Tuning a minibinder against Leptospira FlgN

The binder covered a helical surface of the Leptospira flagellar protein FlgN, where leucine, alanine, methionine and tyrosine side chains lay among charged and polar ones. All structures here were computer models, and every effect on binding was predicted from them rather than measured.

Target sequence: MSILPSKHLNSMEDKLASLYQGKLSLLDELISLQKRQLEVLGFGDGEGAAKLESKNSDLVEKMRSLDRKIAQLEESAPQSLNIIRLSDEMFQKLEESRELNSKVGDKMEEILHEYRKELNQVQVKIQLKKFLTHRKQDWKTGTC

Starting binder: SLEEDVDELLEEIEKDISSSSSSSFLFSKFKKKAKKIEDKYGGDKVKKLVKFILFIAAWLIRLSN

The predicted pose of the binder on its target:
């Protein structure tokens, strides 16, 4: 194990901060798409919401690739106040995305209920909340 | 009945995603089961419902990853 020169440590911090900024940009794009998805679901446009979900999946895959690069650099880079501030901002955006996921789930339940009423007028107690499972996933890694 | 087949699909989606099975395999499985429901009952409304259920499945798979 070697101690990196201080000039090299600053360069690695700059690279890590750049990667964090890239992830923040991807999170902003995801939040924008999630808000649009909620809007189109409010108009009853399930096909529009599905197209947006494909884009959401593409963004999450880009974030996973970025997370792998971040993890490699974090092994070598010291924590700084700038990195800590960027991490807090990412946490706040992840919380916002999680809240949007909850709202989308609620709307999906509402729409599913309306479909069932149209088809047969039979009351069926199906709650979409069973689909929002309590996962043991680590939200720190950016699951959206 | 349509309602029973839909309920069974939705319950299977919940169970399979909770068990952390492979996501690519899971979605293919759900598409096949959804196609069977669409073929069995037919109609534009059933087609729309099945597509919406597949959207829910894709959404849940993304959230599980």
């Amino acid at each position: 194990m070697s101690i990196l020169p201080s000039k090299h440590l600053n360069s690695m911090e700059d690279k890590l901060a750049s990667l964090y900024q890239g992830k923040l940009s991807l999170l902003d794009e995801l939040i924008s798409l999630q808000k649009r998805q909620l809007e189109v679901l409010g108009f009853g446009d399930g096909e529009g919401a599905a197209k947006l979900e494909s884009k959401n999946s593409d963004l999450v895959e880009k974030m996973r690739s970025l997370d792998r690069k971040i993890a490699q650099l974090e092994e070598s880079a010291p924590q700084s106040l700038n990195i800590i501030r960027l991490s807090d901002e990412m946490f706040q955006k992840l919380e916002e995305s999680r809240e949007l996921n909850s709202k989308v789930g609620d709307k999906m339940e509402e729409i599913l209920h309306e479909y069932r009423k149209e088809l047969n007028q039979v009351q069926v107690k199906i709650q979409l909340k069973k689909f929002l499972t309590h996962r043991k996933q680590d939200w720190k890694t950016g699951t959206c | 009945s349509l309602e029973e087949d839909v309920d069974e699909l939705l319950e299977e989606i919940e169970k399979d995603i909770s068990s952390s099975s492979s996501s690519s395999f899971l979605f293919s499985k759900f598409k096949k089961k959804a196609k069977k429901i669409e073929d069995k009952y037919g109609g534009d409304k059933v087609k729309k419902l099945v597509k919406f259920i597949l959207f829910i499945a894709a959404w849940l798979i993304r959230l599980s990853n």

The 65-residue binder met this surface with its first and third helices. Residues numbered above 100 belong to the target, and other target residues are labelled as such. Each design was made from, and compared with, the best one so far, called the parent sequence.

1. Phe55 to Leu and Trp59 to Phe shrank two third-helix side chains. Phe55 had touched target Gln37, Ala49, Ala50, Glu53 and Met108, and Trp59 target Glu53, Asn101, Val104, Gly105 and Met108. The pair was predicted to improve binding and was carried forward. The new residues kept all those partners except Gln37, while binder Val6 gained Arg116 and binder Ile53 gained Leu112. Less bulk may have let the helices settle better.

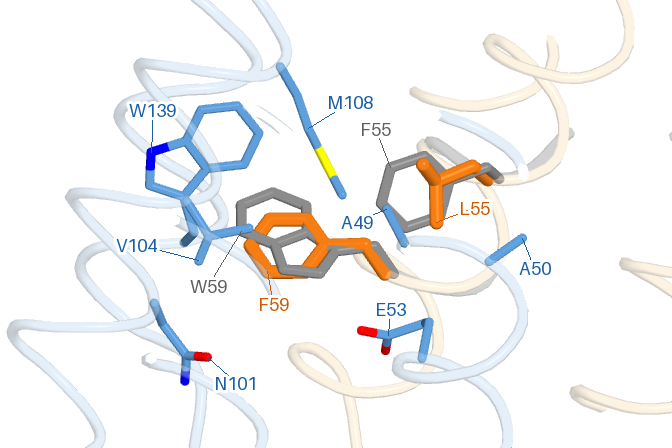
Trp59 to Phe and Phe55 to Leu, old side chains gray and new ones orange, with target Ala49, Glu53, Val104 and Met108 in blue. Only one of the repeated predictions is pictured each time, with dashes for its possible hydrogen bonds; the description keeps to bonds found in a majority of the models.

2. Glu11 to Pro, Phe59 to Val and Leu63 to Ile came together. Glu11 had no stable contact, Phe59 lay in the patch around Val104, and Leu63 touched Asn101. The result was a large predicted loss. The binder shifted, Val59 reached only Met108, and Ile63 had no lasting partner. Losing the ring probably hurt, although proline could also have disrupted the first helix.

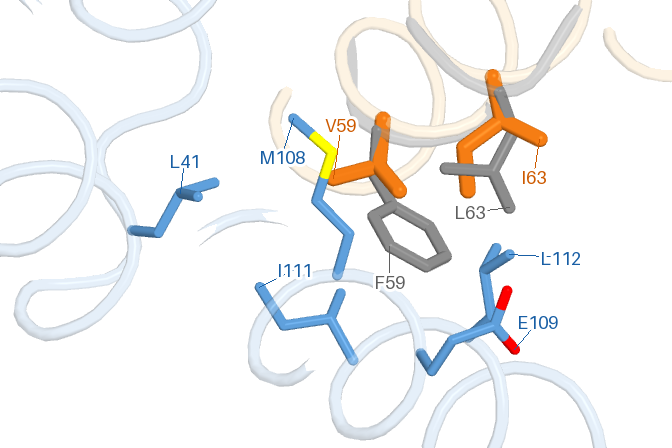
Phe59 to Val and Leu63 to Ile, with the old binder overlaid on the new pose, and target Met108, Ile111 and Leu112.

3. Ile13 to Thr altered a residue without a regular target partner, while Leu55 to Glu and Phe59 to Asn altered two that touched target Glu53 and Met108. This was computed to be highly unfavorable. The binder could not be placed reliably, so its new contacts were unknown. Polar groups were plausibly costly to bury in this largely nonpolar patch.

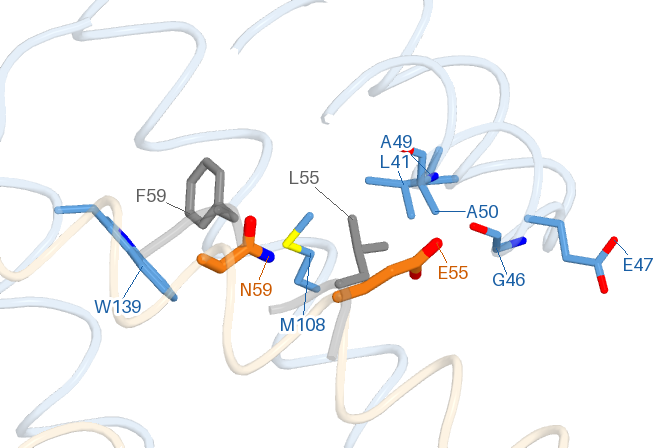
Phe59 to Asn and Leu55 to Glu, overlaid on the parent's pose, with target Ala49, Ala50 and Met108.

4. Val6 to His, Glu11 to Met and Lys45 to His followed. Val6 had rested on Arg116 and Lys45 on Leu119, while Glu11 had no stable partner. The set was predicted to diminish binding sharply. His6 only grazed Leu119, His45 met Val122, and binder Phe52 and Ile53 lost target Leu41 and Leu112, respectively. Disturbed nonpolar packing may have contributed.

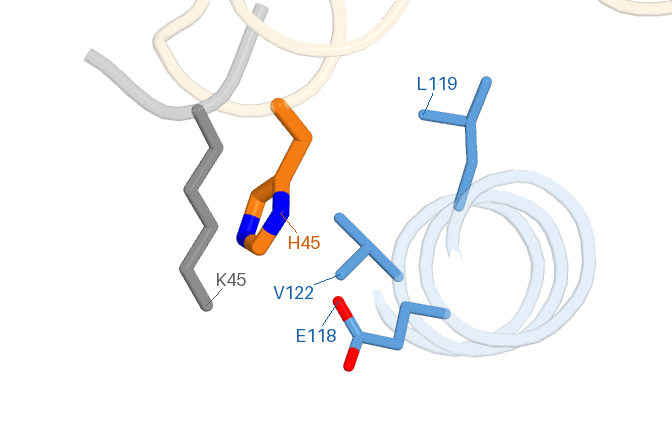
Lys45 to His, with target Glu118, Leu119 and Val122.

5. Leu2 to Glu and Asp7 to Glu changed the first helix, where Leu2 lay against Leu119 and Asp7 formed a salt bridge with Arg116. They were predicted to impair binding. Both contacts survived, but binder Lys45 and Leu49 lost Leu119, and Val6 lost Arg116. A charge at position 2 may have loosened the cluster around Leu119.

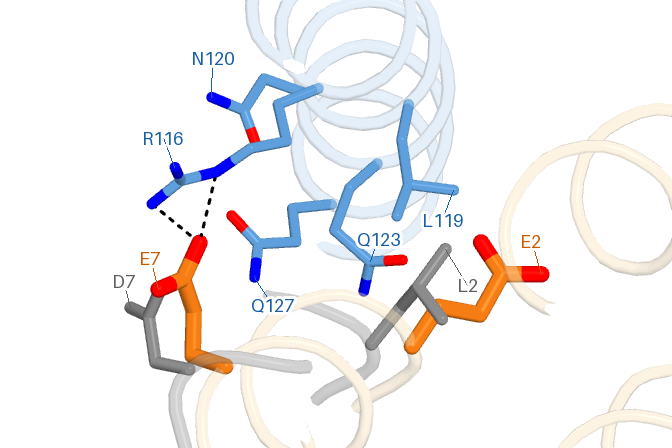
Leu2 to Glu and Asp7 to Glu, with target Arg116 and Leu119.

6. Glu3 to Asn was paired with Lys45 to Arg. Glu3 had brushed Arg116 and Asn120, and Lys45 had touched Leu119. Predicted binding was essentially unchanged, so the parent sequence stayed. Asn3 hydrogen-bonded to Arg116 and Asn120, and Arg45 formed a salt bridge with Glu118. These bonds may only have repaid the cost of displacing water.

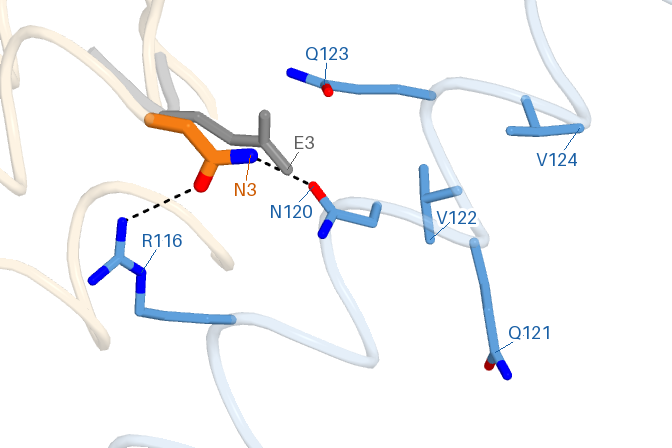
Glu3 to Asn, with target Arg116 and Asn120.

7. Leu2 to Gln and Leu49 to Tyr replaced two leucines that touched Leu119. The combination was computed to be unfavorable. Tyr49 spread across Leu112, Tyr115, Arg116 and Leu119, but Gln2 hardly reached Leu119, and binder Val6 and Lys45 lost their packing. The broader ring apparently could not offset the loosening around it, and may have caused some.

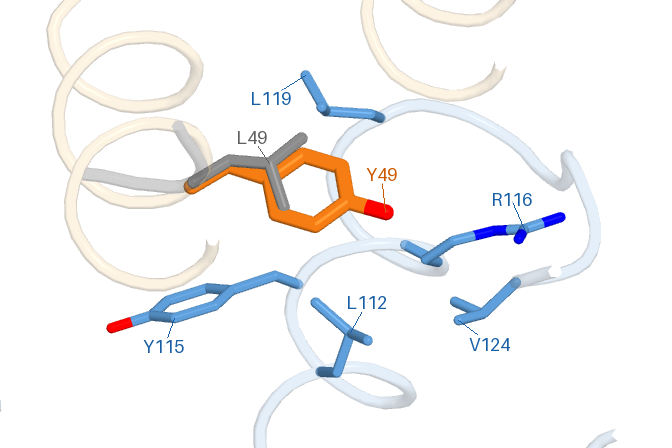
Leu49 to Tyr, with target Leu112, Tyr115, Arg116 and Leu119.

8. Asp7 to Asn, Val46 to Asn and Ile56 to Tyr were combined. Asp7 had paired with Arg116, Val46 had skimmed Leu119, and Ile56 had touched Met108 and Leu112. The computed effect was neutral, and none was kept. Asn7 hydrogen-bonded to Arg116, while Tyr56 retained both partners and hydrogen-bonded to Glu109, suggesting room for a polar tip there.

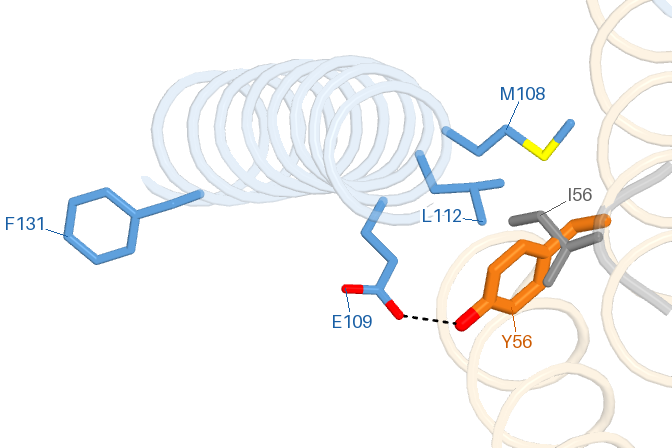
Ile56 to Tyr, with target Met108, Glu109 and Leu112.

9. This design carried Phe52 to Val, Leu60 to Lys and Leu63 to Met. Phe52 had touched target Leu41, Met108, Ile111, Leu112 and Tyr115, Leu63 had met Asn101, and Leu60 had no regular partner. Predicted binding held about level, and the parent sequence remained. Val52 kept Ile111, Leu112 and Tyr115, perhaps the most useful part of that site. Met63 kept Asn101, and Lys60 grazed Glu109.

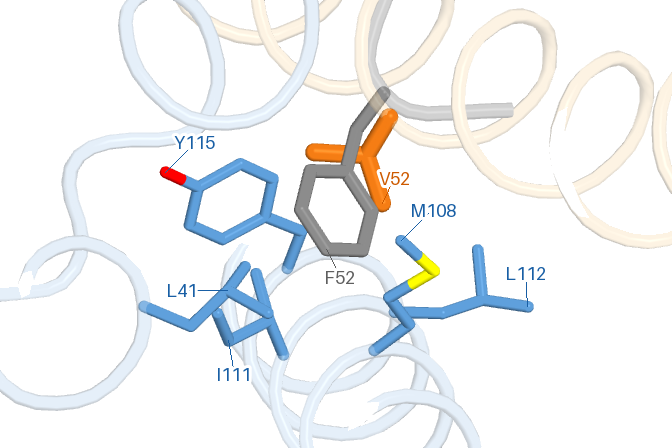
Phe52 to Val, with target Leu41, Met108, Ile111, Leu112 and Tyr115.

10. Val6 to Tyr, Asp7 to Thr and Leu10 to Trp reworked the first helix. Val6 and Asp7 had engaged Arg116, and Leu10 had touched Leu112. A predicted loss followed. Tyr6 scarcely reached Arg116, and neither Thr7 nor Trp10 held a contact. The missing salt bridge and packing were likely causes, since the bigger rings supplied little in return.

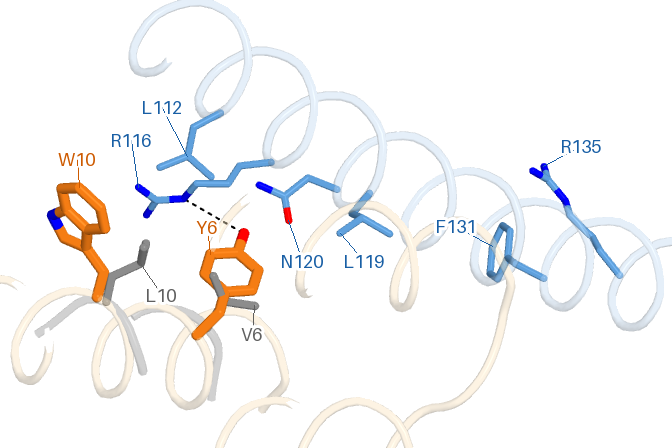
Leu10 to Trp and Val6 to Tyr, with target Leu112, Arg116 and Leu119.

11. Glu3 to Asp came with Glu14 to Lys and, in the second helix, Phe27 to Met. Glu3 had lightly touched Arg116 and Asn120, and the others had no stable contact. The design was predicted to boost binding and became the parent sequence. Asp3 made a salt bridge and a backbone hydrogen bond with Arg116 and touched Lys125, while binder Leu49 regained Tyr115. The shorter acid offered the most visible explanation, but Lys14 and Met27 could have helped indirectly.

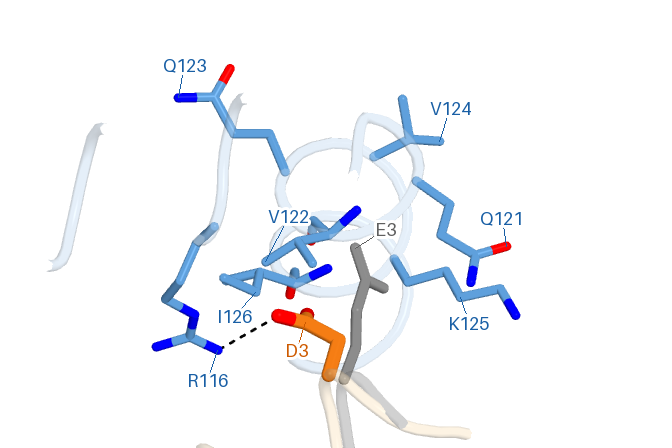
Glu3 to Asp, with target Arg116 and Lys125.

12. Leu2 to Ala, Phe52 to Tyr and Phe59 to Ser changed residues seated on Leu119, around Ile111 and around Val104, respectively. They were predicted to impair binding severely. Ala2 still touched Leu119. Tyr52 hydrogen-bonded to the backbone of target Gly46 but lost target Leu41, Met108 and Leu112, and Ser59 only skimmed target Glu53 and Met108. Reduced packing at both aromatic sites probably outweighed the new bond.

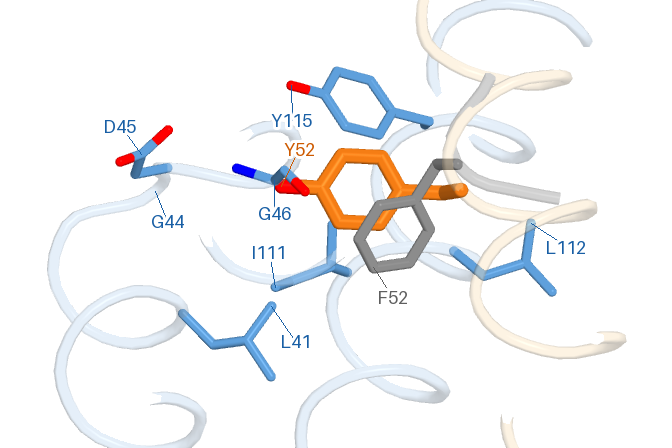
Phe52 to Tyr, with target Leu41, Gly46, Ile111 and Tyr115.

13. Leu10 to Ile and Phe59 to Leu were made together. Leu10 had touched Leu112, and Phe59 its patch around Val104. The predicted loss was large. Ile10 made only glancing contacts, and Leu59 kept target Glu53 and Met108 but missed Asn101, Val104 and Gly105. As with valine, being nonpolar seemed insufficient at position 59 without a ring's reach.

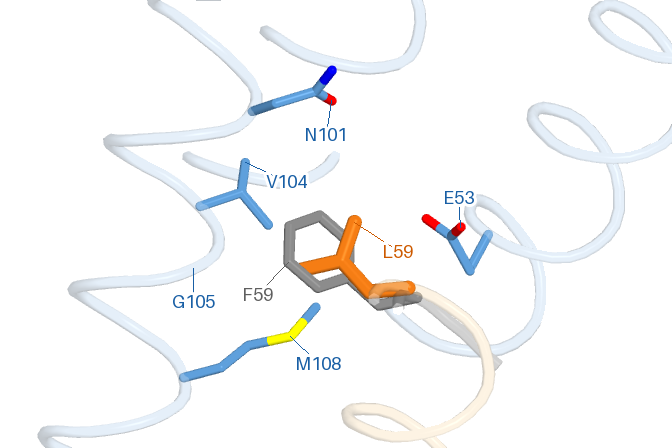
Phe59 to Leu, with target Glu53, Asn101, Val104, Gly105 and Met108.

14. Asp7 to Glu returned, now with Ile56 to Lys. Asp7 had paired with Arg116, and Ile56 had lain on Met108 and Leu112. Binding was predicted to stay much the same, and neither was adopted. Glu7 kept the salt bridge, though Asp3 lost its backbone bond. Lys56 traded packing for a salt bridge with Glu109, perhaps an even exchange. This made Leu2 to Glu the likelier culprit in design 5.

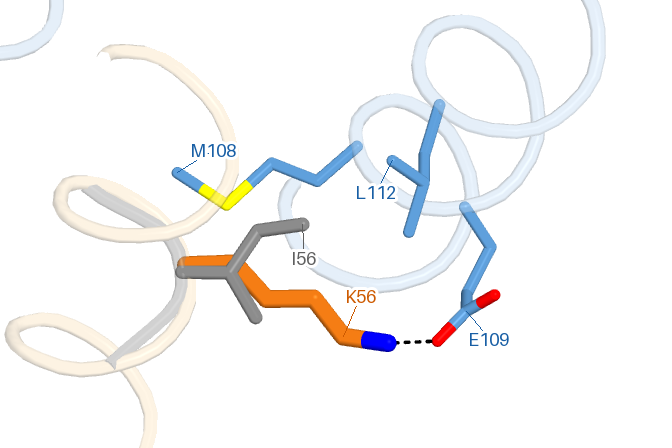
Ile56 to Lys, with target Met108, Glu109 and Leu112.

15. Leu55 to Phe, a reversion, accompanied Arg62 to Thr. Leu55 had touched target Ala49, Ala50, Glu53 and Met108. Arg62 had formed a salt bridge with target Glu53, hydrogen-bonded to Asn101 and lain along target Asn56 and Val60. The pair was predicted to diminish binding. Phe55 gained no partners, and binder Phe52 and Ile53 lost some packing. Thr62 hydrogen-bonded to target Glu53 but lacked the charge and length that probably suited this site.

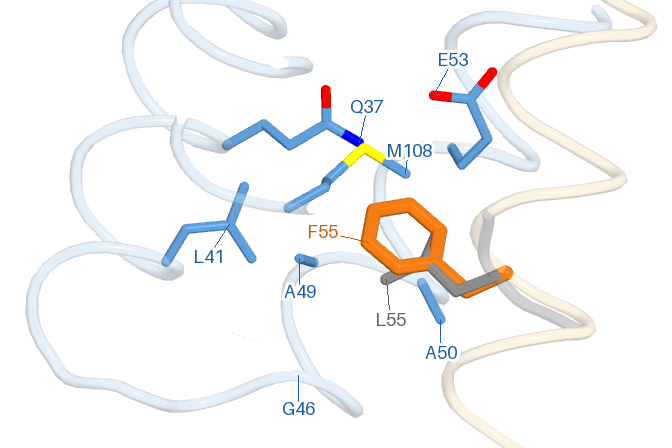
Leu55 to Phe, with target Ala49, Ala50, Glu53 and Met108.

16. Leu2 to Ile and Arg62 to Glu altered partners of target Leu119 and Glu53, respectively. This was computed to be strongly unfavorable. Ile2 kept Leu119, whereas Glu62 left arginine's partners for a hydrogen bond with target Ser57 and a salt bridge with target Arg64. Repulsion from target Glu53 plausibly drove that move.

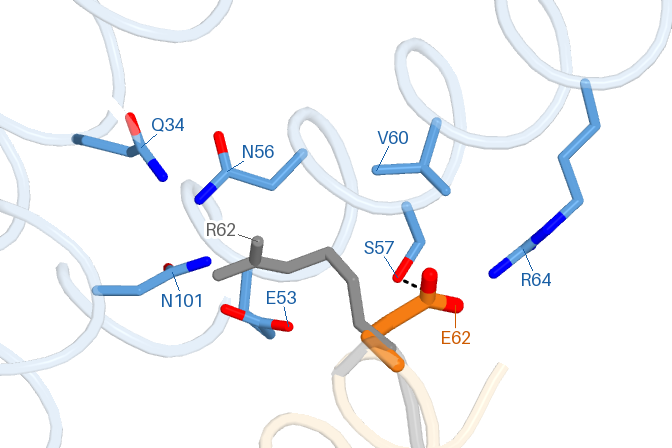
Arg62 to Glu, with target Glu53, Ser57 and Arg64.

17. Asp7 to Ser, Leu49 to Met and Arg62 to Leu were tried together. Asp7 and Arg62 had formed salt bridges with target Arg116 and Glu53, and Leu49 had touched Tyr115 and Leu119. The outcome was a predicted loss. Ser7 hydrogen-bonded to Arg116, Met49 added Leu112 and Arg116, and Leu62 rested on target Asn56, Ser57 and Val60. Packing apparently could not replace arginine's polar bonds.

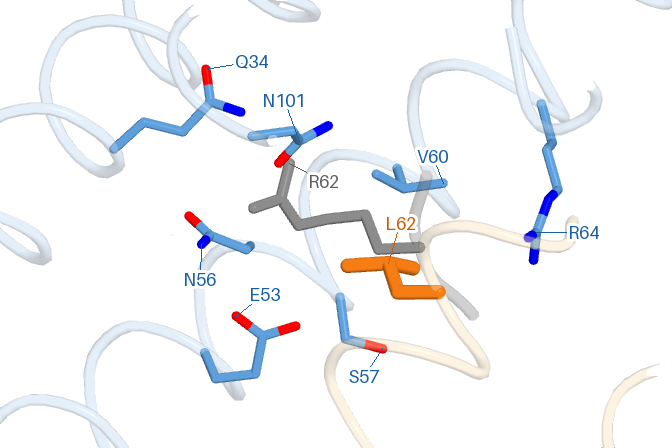
Arg62 to Leu, with target Glu53, Asn56, Ser57 and Val60.

18. Val6 to Asp and Leu49 to Phe were joined by Asn65 to Trp. Val6 had touched Arg116, Leu49 had met Tyr115 and Leu119, and terminal Asn65 had no lasting contact. The changes were predicted to impair binding greatly. Asp6 formed a salt bridge with Arg116, Phe49 added Leu112 and Arg116, and Trp65 reached target Val60 and Arg64. However, binder Asp3 lost its backbone bond, and binder Leu10 and Ile53 lost Leu112. The new contacts may have displaced better ones.

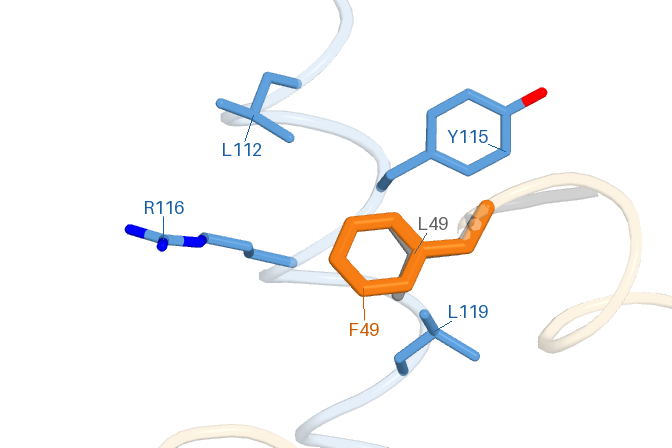
Leu49 to Phe, with target Leu112, Tyr115, Arg116 and Leu119.

Design 11 was the best overall, with a confidently modelled interface and a predicted gain over the start. It carried Glu3 to Asp, Glu14 to Lys, Phe27 to Met, Phe55 to Leu and Trp59 to Phe.

Final binder: SLDEDVDELLEEIKKDISSSSSSSFLMSKFKKKAKKIEDKYGGDKVKKLVKFILLIAAFLIRLSN

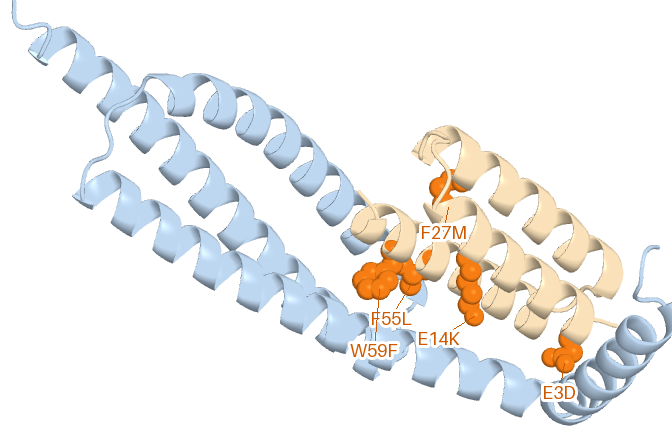
The final complex, with the target pale blue, the binder pale orange and side chains that differ from the start as orange spheres.

On the binder's third helix, the predictions favored phenylalanine at 59 to span Asn101 to Met108, leucine at 55 over target Ala49 and Ala50, and arginine at 62 to pair with target Glu53. Position 52 supplied nonpolar packing on Ile111, Leu112 and Tyr115, with valine tolerated, while 56 accepted tyrosine or lysine reaching Glu109. Along Leu112, Arg116 and Leu119, they favored binder leucines at 2, 10 and 49, valine at 6, aspartate at 3, and an acid or asparagine at 7.

Because every change came with others, these preferences remained inferences. The predictions argued against removing the ring at 59 or the positive charge at 62, making position 2 polar, and adding bulk at 6, 10 or 49, even where that brought extra contacts.